Scientist: The target is the bacterial tRNA (N6-threonylcarbamoyladenosine(37)-N6)-methyltransferase TrmO.

Target sequence: MDKELCIIGYVESSLTSKDEAPKMEDENAPQAMVRIDPVYRAAMQNLAPGDDVILLTWLHEANRSYLQVHPRGDVHREKRGVFSTRSPDRPNPIGIHRVTLLAVDNGEEPSILVDGIEALNGTPVLDIKPVARTYRSDEEL

Starting minibinder: QSAADEALLRNGVDPKTGAYYQNEEMTEEQRYQMRRHIKVVAYLLEKNGEPEELERLLGMSFEEATDFHLEVTKKYDPQNYEYVKEMLDEYR

Co-folded model of the target and the binder:
Amino acid sequence: MDKELCIIGYVESSLTSKDEAPKMEDENAPQAMVRIDPVYRAAMQNLAPGDDVILLTWLHEANRSYLQVHPRGDVHREKRGVFSTRSPDRPNPIGIHRVTLLAVDNGEEPSILVDGIEALNGTPVLDIKPVARTYRSDEEL
Amino acid sequence: QSAADEALLRNGVDPKTGAYYQNEEMTEEQRYQMRRHIKVVAYLLEKNGEPEELERLLGMSFEEATDFHLEVTKKYDPQNYEYVKEMLDEYR
């Protein structure tokens, strides 16, 4: 049984280190390109500018050994189990990013341009899903 | 990115939510669609050297902004016009 995730593409961003990333998730995140492996070109059919989608990323620089973290890294706060947090430092560091597509190029080098994502340059992308109608509020994923 | 966000702010739009100046007459769905309109329109106008045209959104109704979005799409991203039109017609 094949249990491996397929990387469908990579983020191209001006963010090159965690110190450059916005402190609040999506307020100051820069526009970024996501380059999609051409083998998945057919899966991009019907993506268009204006779509709200959820990108699932692999936060490959995360520490996968943490089961508990201090909220926002503040050691003066009580530790919480990572599953009660959105810390990237967790057994499977999957990032969840709600973005708006600004452009879609489904040609020989397929790509999407998103309005803002805090993922670093080179971050693997695992999946793209549409925003469900019940989650269209900007305060929810 | 920051230029598009600045254009949105200049026109009274919260870049994160797409909200116009507390326009209480718009439905939640219309506010959501307006946010998406403004982000894409701002991008297309900036990319094509007309960022000042975003000021036309100031004071537009939801219907007028929808038509403006379609106008800009037809001019600068025509291959997506029919899909965008179908998407926007769902919420008109």
């Amino acid at each position: 049984m094949d249990k491996e995730l397929c990387i469908i593409g990579y983020v191209e961003s001006s963010l090159t280190s965690k110190d450059e990333a916005p402190k609040m998730e999506d307020e100051n995140a820069p526009q970024a390109m996501v380059r999609i492996d051409p083998v998945y070109r057919a899966a991009m059919q019907n993506l268009a500018p204006g779509d709200d989608v959820i990108l699932l990323t692999w936060l490959h620089e995360a520490n996968r050994s943490y089961l508990q973290v201090h909220p926002r890294g503040d050691v003066h706060r009580e530790k919480r189990g990572v599953f009660s947090t959105r810390s990237p430092d967790r057994p499977n560091p999957i990032g969840i990013h709600r973005v708006t597509l600004l452009a879609v190029d489904n040609g020989e080098e397929p790509s999407i341009l998103v309005d803002g994502i805090e993922a670093l340059n080179g971050t693997p992308v695992l999946d793209i899903k549409p925003v469900a109608r019940t989650y269209r509020s900007d305060e929810e994923l | 990115q920051s230029a598009a966000d600045e254009a949105l702010l200049r026109n009274g739009v919260d870049p994160k939510t797409g909200a116009y100046y507390q326009n209480e007459e718009m439905t939640e769905e219309q506010r959501y669609q307006m946010r998406r309109h403004i982000k894409v329109v701002a991008y297309l106008l900036e990319k094509n050297g007309e960022p000042e045209e975003l000021e036309r959104l100031l004071g537009m109704s939801f219907e007028e902004a929808t038509d403006f979005h379609l106008e800009v799409t037809k001019k600068y991203d025509p291959q997506n016009y029919e899909y965008v039109k179908e998407m926007l017609d769902e919420y008109r």

Colleague: All the structures and binding effects here come from evaluating computer models, and none is measured.

Scientist: Binder Glu29, in helix 2, forms a salt bridge with target Arg136. Would E29A make predicted binding worse or better?

Colleague: Neither. Ala29 has no lasting contact, while binder Tyr32 gains a hydrogen bond to target Arg98 and binder Tyr91 loses one to target Arg133. The salt bridge seems dispensable. The starting design remains the current lead.

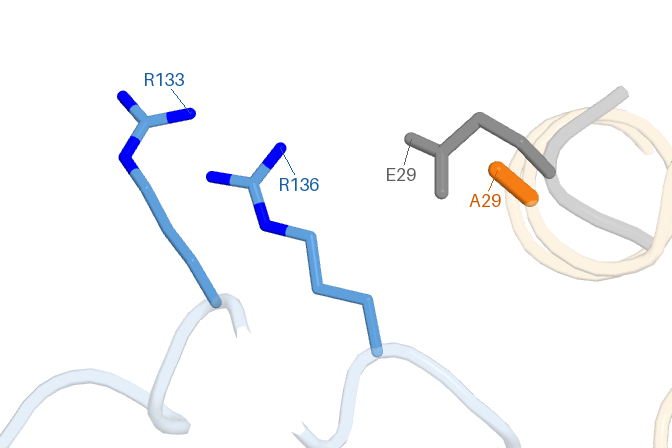
E29A near target Arg133 and Arg136, with the old side chain gray, the new one orange and target residues blue. Dashes in these pictures mark polar contacts in a single prediction; some don't hold up in repeat predictions, and the text doesn't count them.

Scientist: Binder Lys16, in a loop, grazes target Asp26. Any predicted benefit from K16N?

Colleague: None. It's a liability, and the model cannot place the binder reliably. Losing a positive charge near an acidic residue may matter, though so faint a contact explains little.

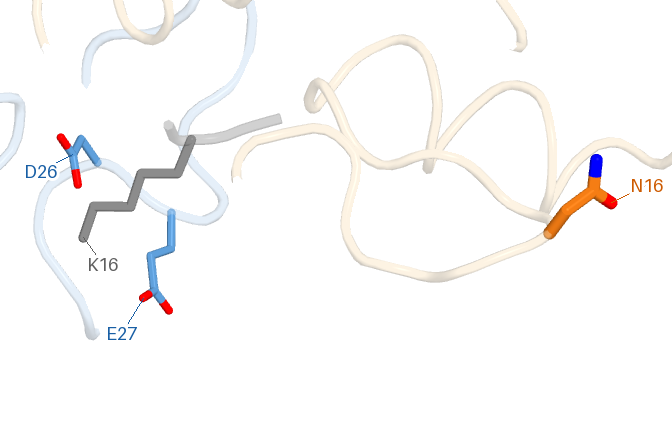
K16N overlaid on the earlier pose, near target Asp26 and Glu27.

Scientist: Binder Arg36, in helix 2, rests against target Gly50 and hydrogen-bonds to its backbone, close to the like charge of target Arg136. Is R36K, together with K16L at that loop position, predicted to improve on the current lead?

Colleague: No, it's a step backward, with an uncertain pose. Lysine keeps the charge but lacks arginine's broad hydrogen-bonding group. Either substitution could be responsible.

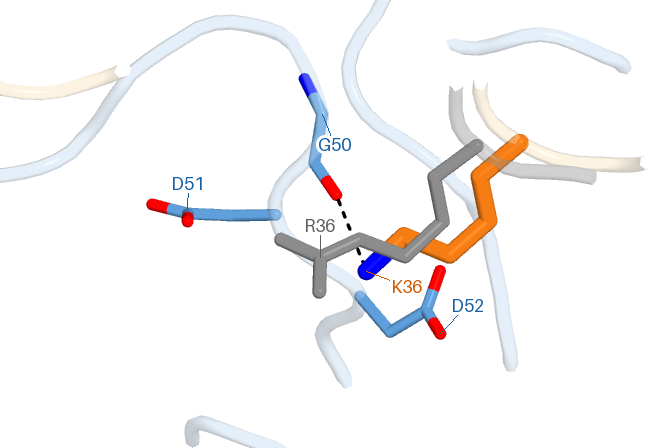
R36K near target Gly50, Asp51 and Asp52.

Scientist: Binder Arg35, also in helix 2, forms a salt bridge with target Asp138 but sits near target Arg98. Would R35N be expected to bind better or worse?

Colleague: About the same. Asn35 makes no steady contact, and binder Tyr91 loses its hydrogen bond to target Arg136. Giving up attraction and repulsion together may roughly cancel out.

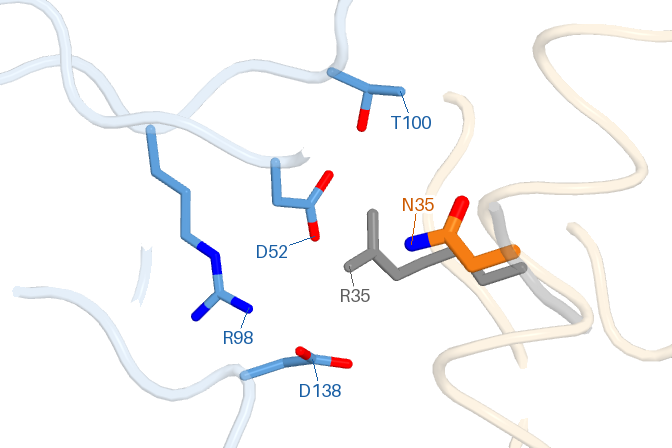
R35N with target Asp52, Arg98, Thr100 and Asp138.

Scientist: Binder Lys39, in helix 2, lies against target Thr100 and pairs with target Asp115, while binder Gln1 has no regular partner. If I introduce Q1K and K39R, does predicted binding go down?

Colleague: No, it holds steady, although the pose is doubtful. Arginine could preserve the charge pairing, but I can't confirm that. The current lead stays.

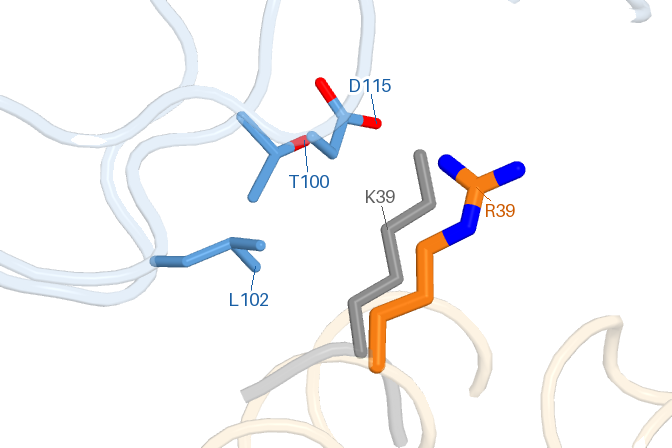
K39R overlaid on the earlier pose, near target Thr100, Leu102 and Asp115.

Scientist: Binder Glu29 has its salt bridge to target Arg136, and binder His69, in helix 4, has no stable contact. Do E29Q and H69Y bring stronger predicted binding?

Colleague: Yes, and this becomes the current lead. The pose shifts, Gln29 gives up the bridge, and Tyr69 brushes target Pro49. Binder Tyr32 and Tyr91 gain and lose the same hydrogen bonds as with E29A, so that exchange is unlikely to explain the gain. Neither substitution can take sole credit.

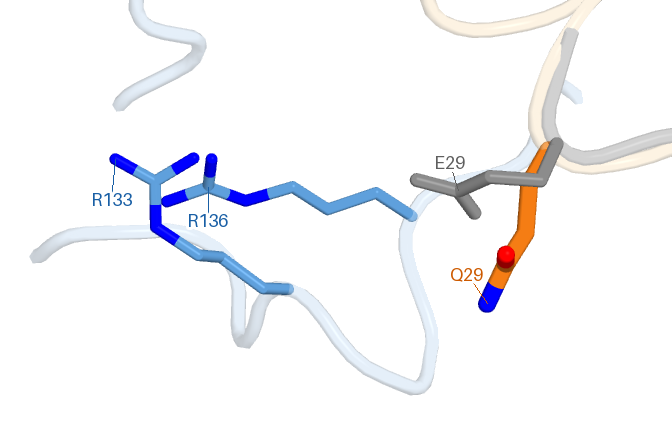
E29Q near target Arg133 and Arg136.

Scientist: Binder Ala3, in helix 1, and Leu58, in a loop, have no consistent target contacts. Would A3E with L58K make modelled binding worse or better?

Colleague: Neither, so they aren't kept. Both new side chains stay off the target, which probably explains it. Elsewhere, binder Gln29 gains hydrogen bonds to the target backbone and binder Tyr32 loses one to target Asp52.

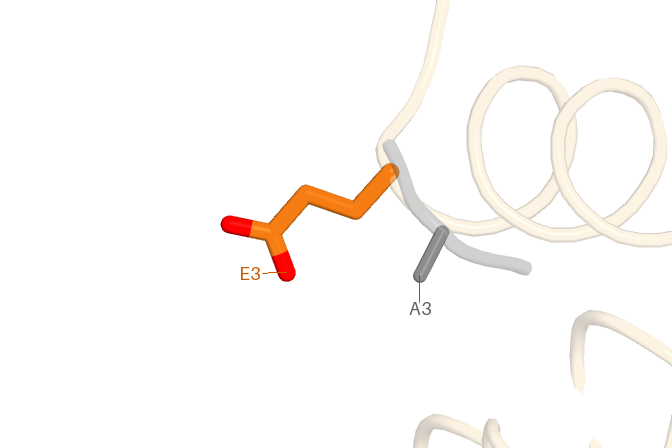
A3E, with the old binder overlaid on the new pose and no target residue close enough to draw.

Scientist: Binder Met87, in helix 5, holds no steady contact either. Any predicted benefit from M87R?

Colleague: Yes, a large one, making this the current lead. Arg87 forms a salt bridge with target Asp51, hydrogen-bonds to the backbone of target Asn46, and lies against target Ala48 and Arg133. Binder Tyr69 and Asn80 also gain backbone hydrogen bonds, to target Pro49 and Val104. Arginine's reach and charged tip probably anchor this helix, outweighing repulsion from Arg133.

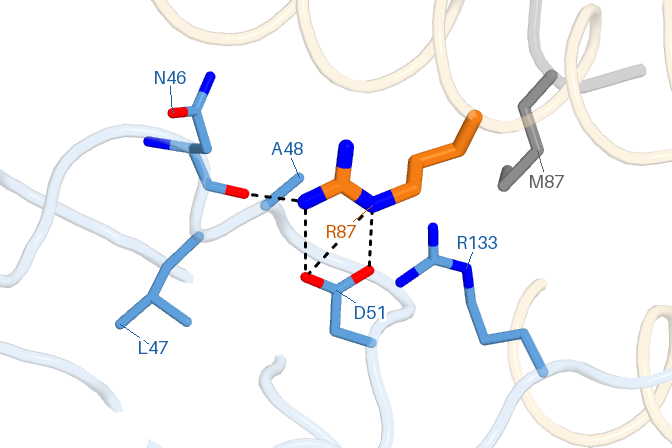
M87R among target Asn46, Leu47, Ala48, Asp51 and Arg133.

Scientist: Binder Arg35 now just sits near target Arg98. Binder Arg36 bonds to the backbone of target Gly50 and touches target Asp52 and Thr100. Is R35H with R36K a predicted improvement?

Colleague: No, a step backward. His35 has no lasting partner. Lys36 gains a salt bridge with Asp52 but loses the Gly50 hydrogen bond. Both variants carrying R36K fare worse, suggesting that charge alone is insufficient there, though neither isolates it.

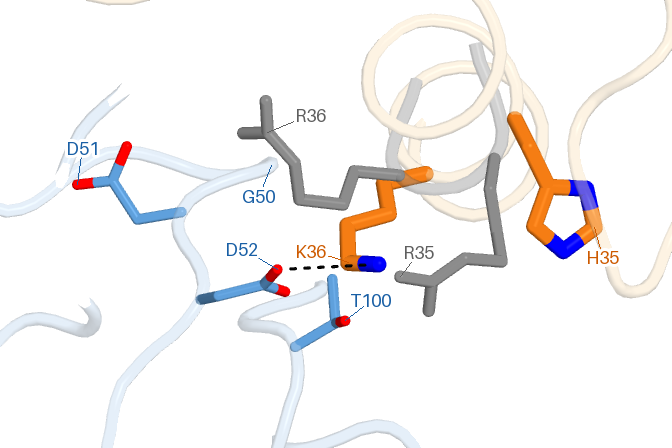
R36K and R35H with target Gly50, Asp51, Asp52 and Thr100.

Scientist: Binder Tyr32, in helix 2, hydrogen-bonds to target Asp52 and Arg98, and binder Lys39 pairs with target Asp115. Would Y32N with K39F be expected to bind better or worse?

Colleague: Far worse, with no dependable pose. Asparagine probably cannot match tyrosine's reach, and phenylalanine cannot form a salt bridge. Their shares of the loss are unclear.

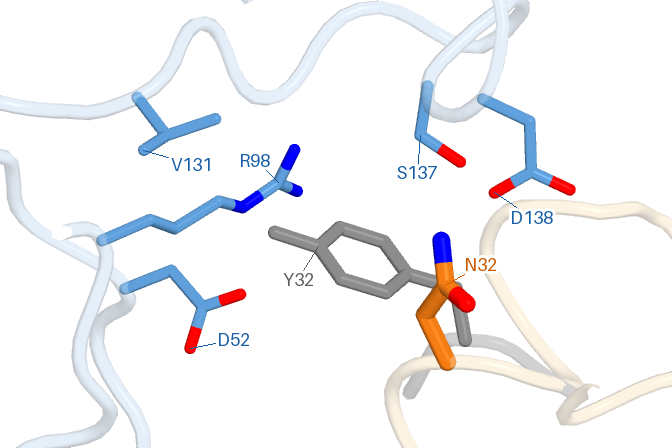
Y32N overlaid on the earlier pose, near target Asp52, Arg98, Val131, Ser137 and Asp138.

Scientist: Binder Glu28, in helix 2, has no regular contact, while binder Lys39 touches target Thr100 and Asp115. If I introduce E28L and K39A, does predicted binding go down?

Colleague: Yes, it drops sharply, and the placement is uncertain. Both variants that neutralize position 39 suffer, whereas the earlier arginine variant holds level. That suggests positive charge matters opposite Asp115, though each carries a second substitution.

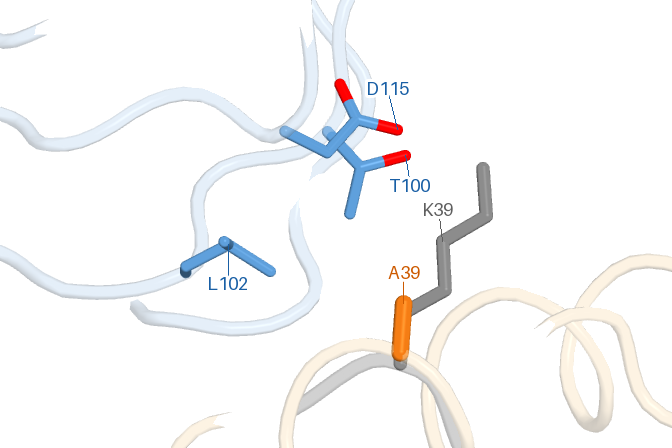
K39A near target Thr100, Leu102 and Asp115.

Scientist: Binder Tyr43, in helix 2, nestles against target Leu102, Ala103 and Leu113. Does Y43F bring stronger predicted binding?

Colleague: No, it matches the current lead, which stays. Phe43 touches the same residues, so in this design the ring seems sufficient for that hydrophobic patch.

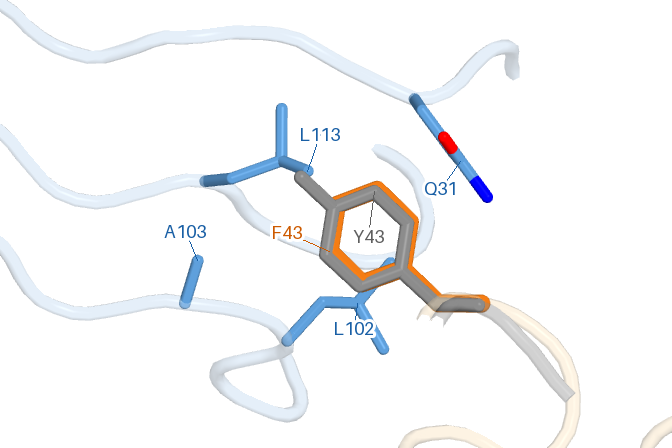
Y43F with target Gln31, Leu102, Ala103 and Leu113.

Scientist: Binder Arg87 engages target Asn46, Ala48, Asp51 and Arg133. Would R87Q make modelled binding worse or better?

Colleague: Much worse. Gln87 keeps none of those contacts, and the backbone hydrogen bonds made by binder Tyr69 and Asn80 vanish too. A shorter, neutral side chain apparently cannot hold this site, even though it is polar.

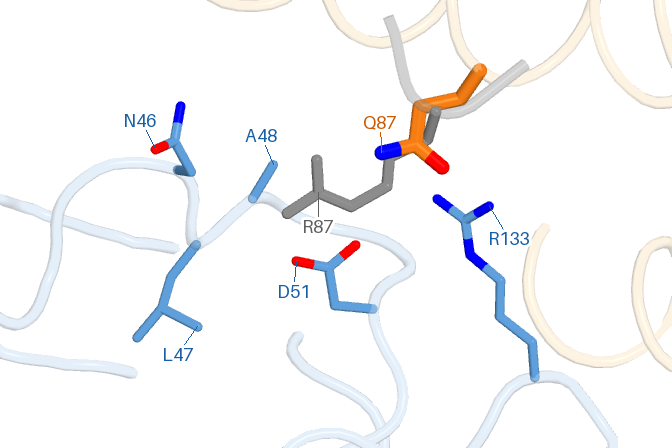
R87Q near target Asn46, Leu47, Ala48, Asp51 and Arg133.

Scientist: Binder Gln29 now touches target Thr134 and Tyr135, bonding to the latter's backbone, and binder Arg87 pairs with target Asp51. Any predicted benefit from restoring the original residues with Q29E and R87M?

Colleague: None. It's a major liability. Glu29 has no stable contact, and Met87 only skims target Pro49 and Asp51. The same supporting hydrogen bonds disappear as with R87Q, so losing arginine is probably the main cause.

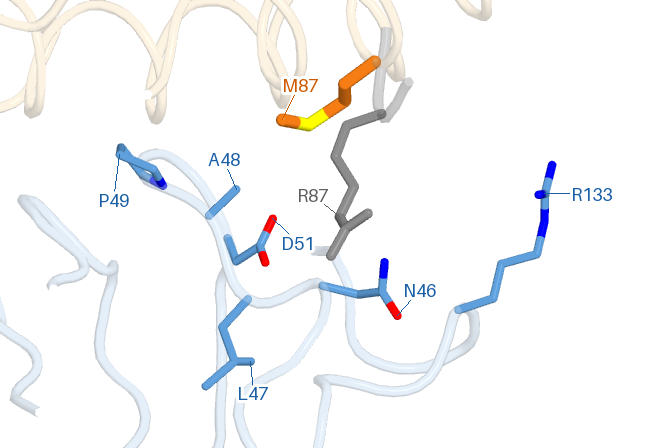
R87M with target Asn46, Leu47, Ala48, Pro49, Asp51 and Arg133.

Scientist: Binder Ile38, in helix 2, has no steady target partner, and binder Tyr83, in helix 5, rests on target Asn46 and Ala48. Is I38G with Y83L predicted to be an improvement?

Colleague: Yes, and it becomes the current lead. Leu83 keeps those contacts, while Gly38 makes none. Binder His37 now meets target Gly50 and binder Tyr32 meets target Arg133, though binder Tyr69 loses its hydrogen bond. Smaller side chains may let the helices settle differently, but glycine usually destabilizes helices, and neither substitution is tested alone.

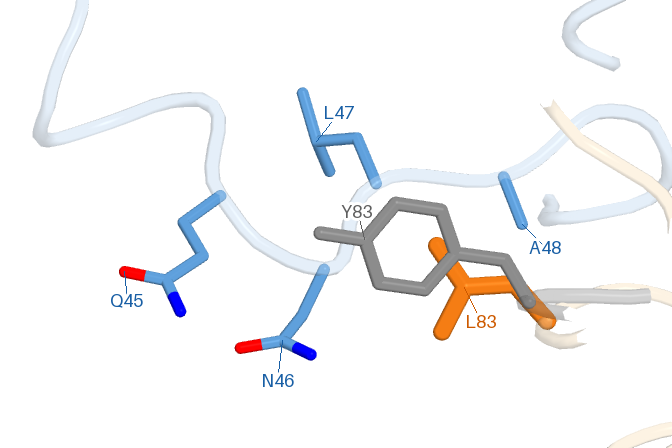
Y83L near target Gln45, Asn46, Leu47 and Ala48.

Scientist: Binder Arg36 bonds to the backbone of target Gly50 and touches target Asp52 and Thr100. Binder Glu90, in helix 5, forms a salt bridge with target Arg133. Would R36T with E90D be expected to bind better or worse?

Colleague: Far worse, and the pose is unreliable. Both side chains get shorter and may fall short of their partners, and threonine also removes a charge. I can't separate the effects.

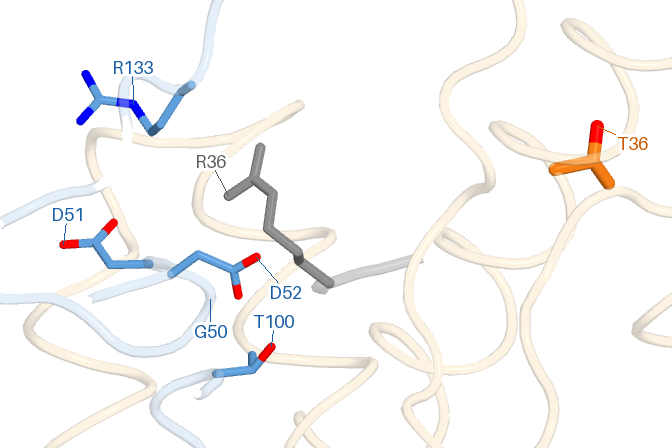
R36T overlaid on the earlier pose, near target Gly50, Asp51, Asp52, Thr100 and Arg133.

Scientist: Binder Leu83 sits against target Asn46 and Ala48. If I introduce L83M, does predicted binding go down?

Colleague: Yes, steeply, and the model finds no convincing placement. Methionine's flexible chain may fit less firmly than leucine or tyrosine, but the contacts don't explain a loss this large.

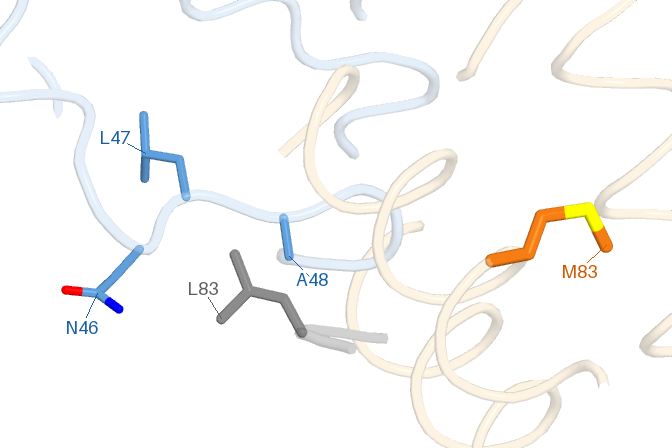
L83M overlaid on the earlier pose, near target Asn46, Leu47 and Ala48.

Scientist: Binder Arg35 now has no lasting contact, and binder Asp77, in a loop, lightly touches target Pro49. Do R35Y and D77W bring stronger predicted binding?

Colleague: No, it weakens greatly, and the pose is uncertain. Bulky rings might crowd the interface or disturb the loop, but either substitution could be at fault.

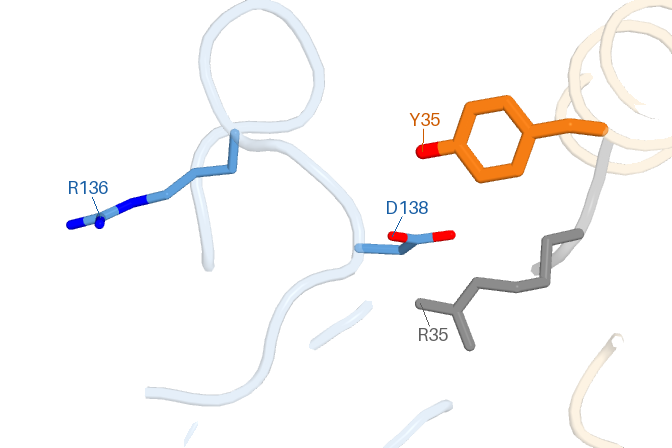
R35Y overlaid on the earlier pose, near target Arg136 and Asp138.

Scientist: In the current lead, binder Tyr43 touches target Leu102 and Leu113. Would Y43F make modelled binding worse or better here?

Colleague: Far worse, with no trustworthy pose. The same substitution is neutral before I38G and Y83L, so its effect appears to depend on the surrounding design. The contacts don't reveal why the hydroxyl would matter now.

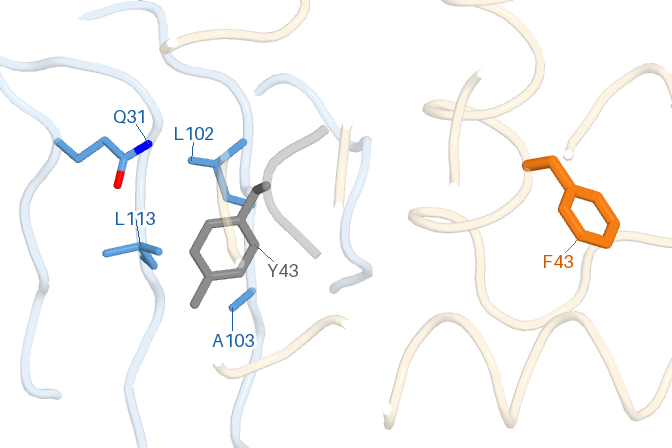
Y43F overlaid on the earlier pose, near target Gln31, Leu102, Ala103 and Leu113.

Scientist: Which design comes out best overall?

Colleague: The one carrying E29Q, I38G, H69Y, Y83L and M87R. Its predicted binding is far better than the start's, and its modelled interface is confident.

Final sequence: QSAADEALLRNGVDPKTGAYYQNEEMTEQQRYQMRRHGKVVAYLLEKNGEPEELERLLGMSFEEATDFYLEVTKKYDPQNYELVKERLDEYR

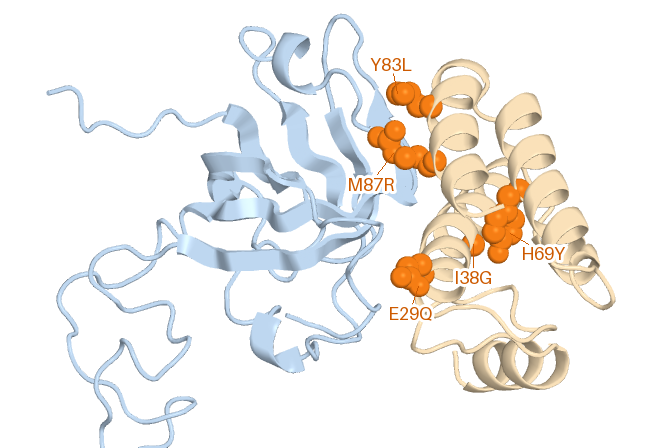
The whole final complex, with the target pale blue, the binder pale orange and side chains that differ from the start as orange spheres.

Scientist: What does this target want from a binder?

Colleague: The predictions favor an interface carried by helices 2 and 5. The clearest preference is arginine at binder position 87, reaching target Asp51 and the Asn46 backbone. On the same helix, they favor binder Leu83 against target Asn46 and Ala48, and retain binder Glu90 opposite target Arg133. Binder Asn80, Val84 and Val40 surround target Pro49, though none is varied.

On helix 2, they favor binder Tyr43 over target Leu102 and Leu113. With less certainty, since the evidence comes from paired substitutions, they favor binder Tyr32 bonding to target Asp52 and Arg98, binder Arg36 at the target's Gly50 backbone, and a positive side chain at binder position 39 facing target Asp115. The starting salt bridges from binder positions 29 and 35 look dispensable.

The predictions argue against shortening or neutralizing the long side chains that anchor the interface, against methionine at binder position 83, and against adding bulky rings at positions 35 and 77 together. Even a conservative substitution like Y43F can be harmless in one modelled design and costly in the next.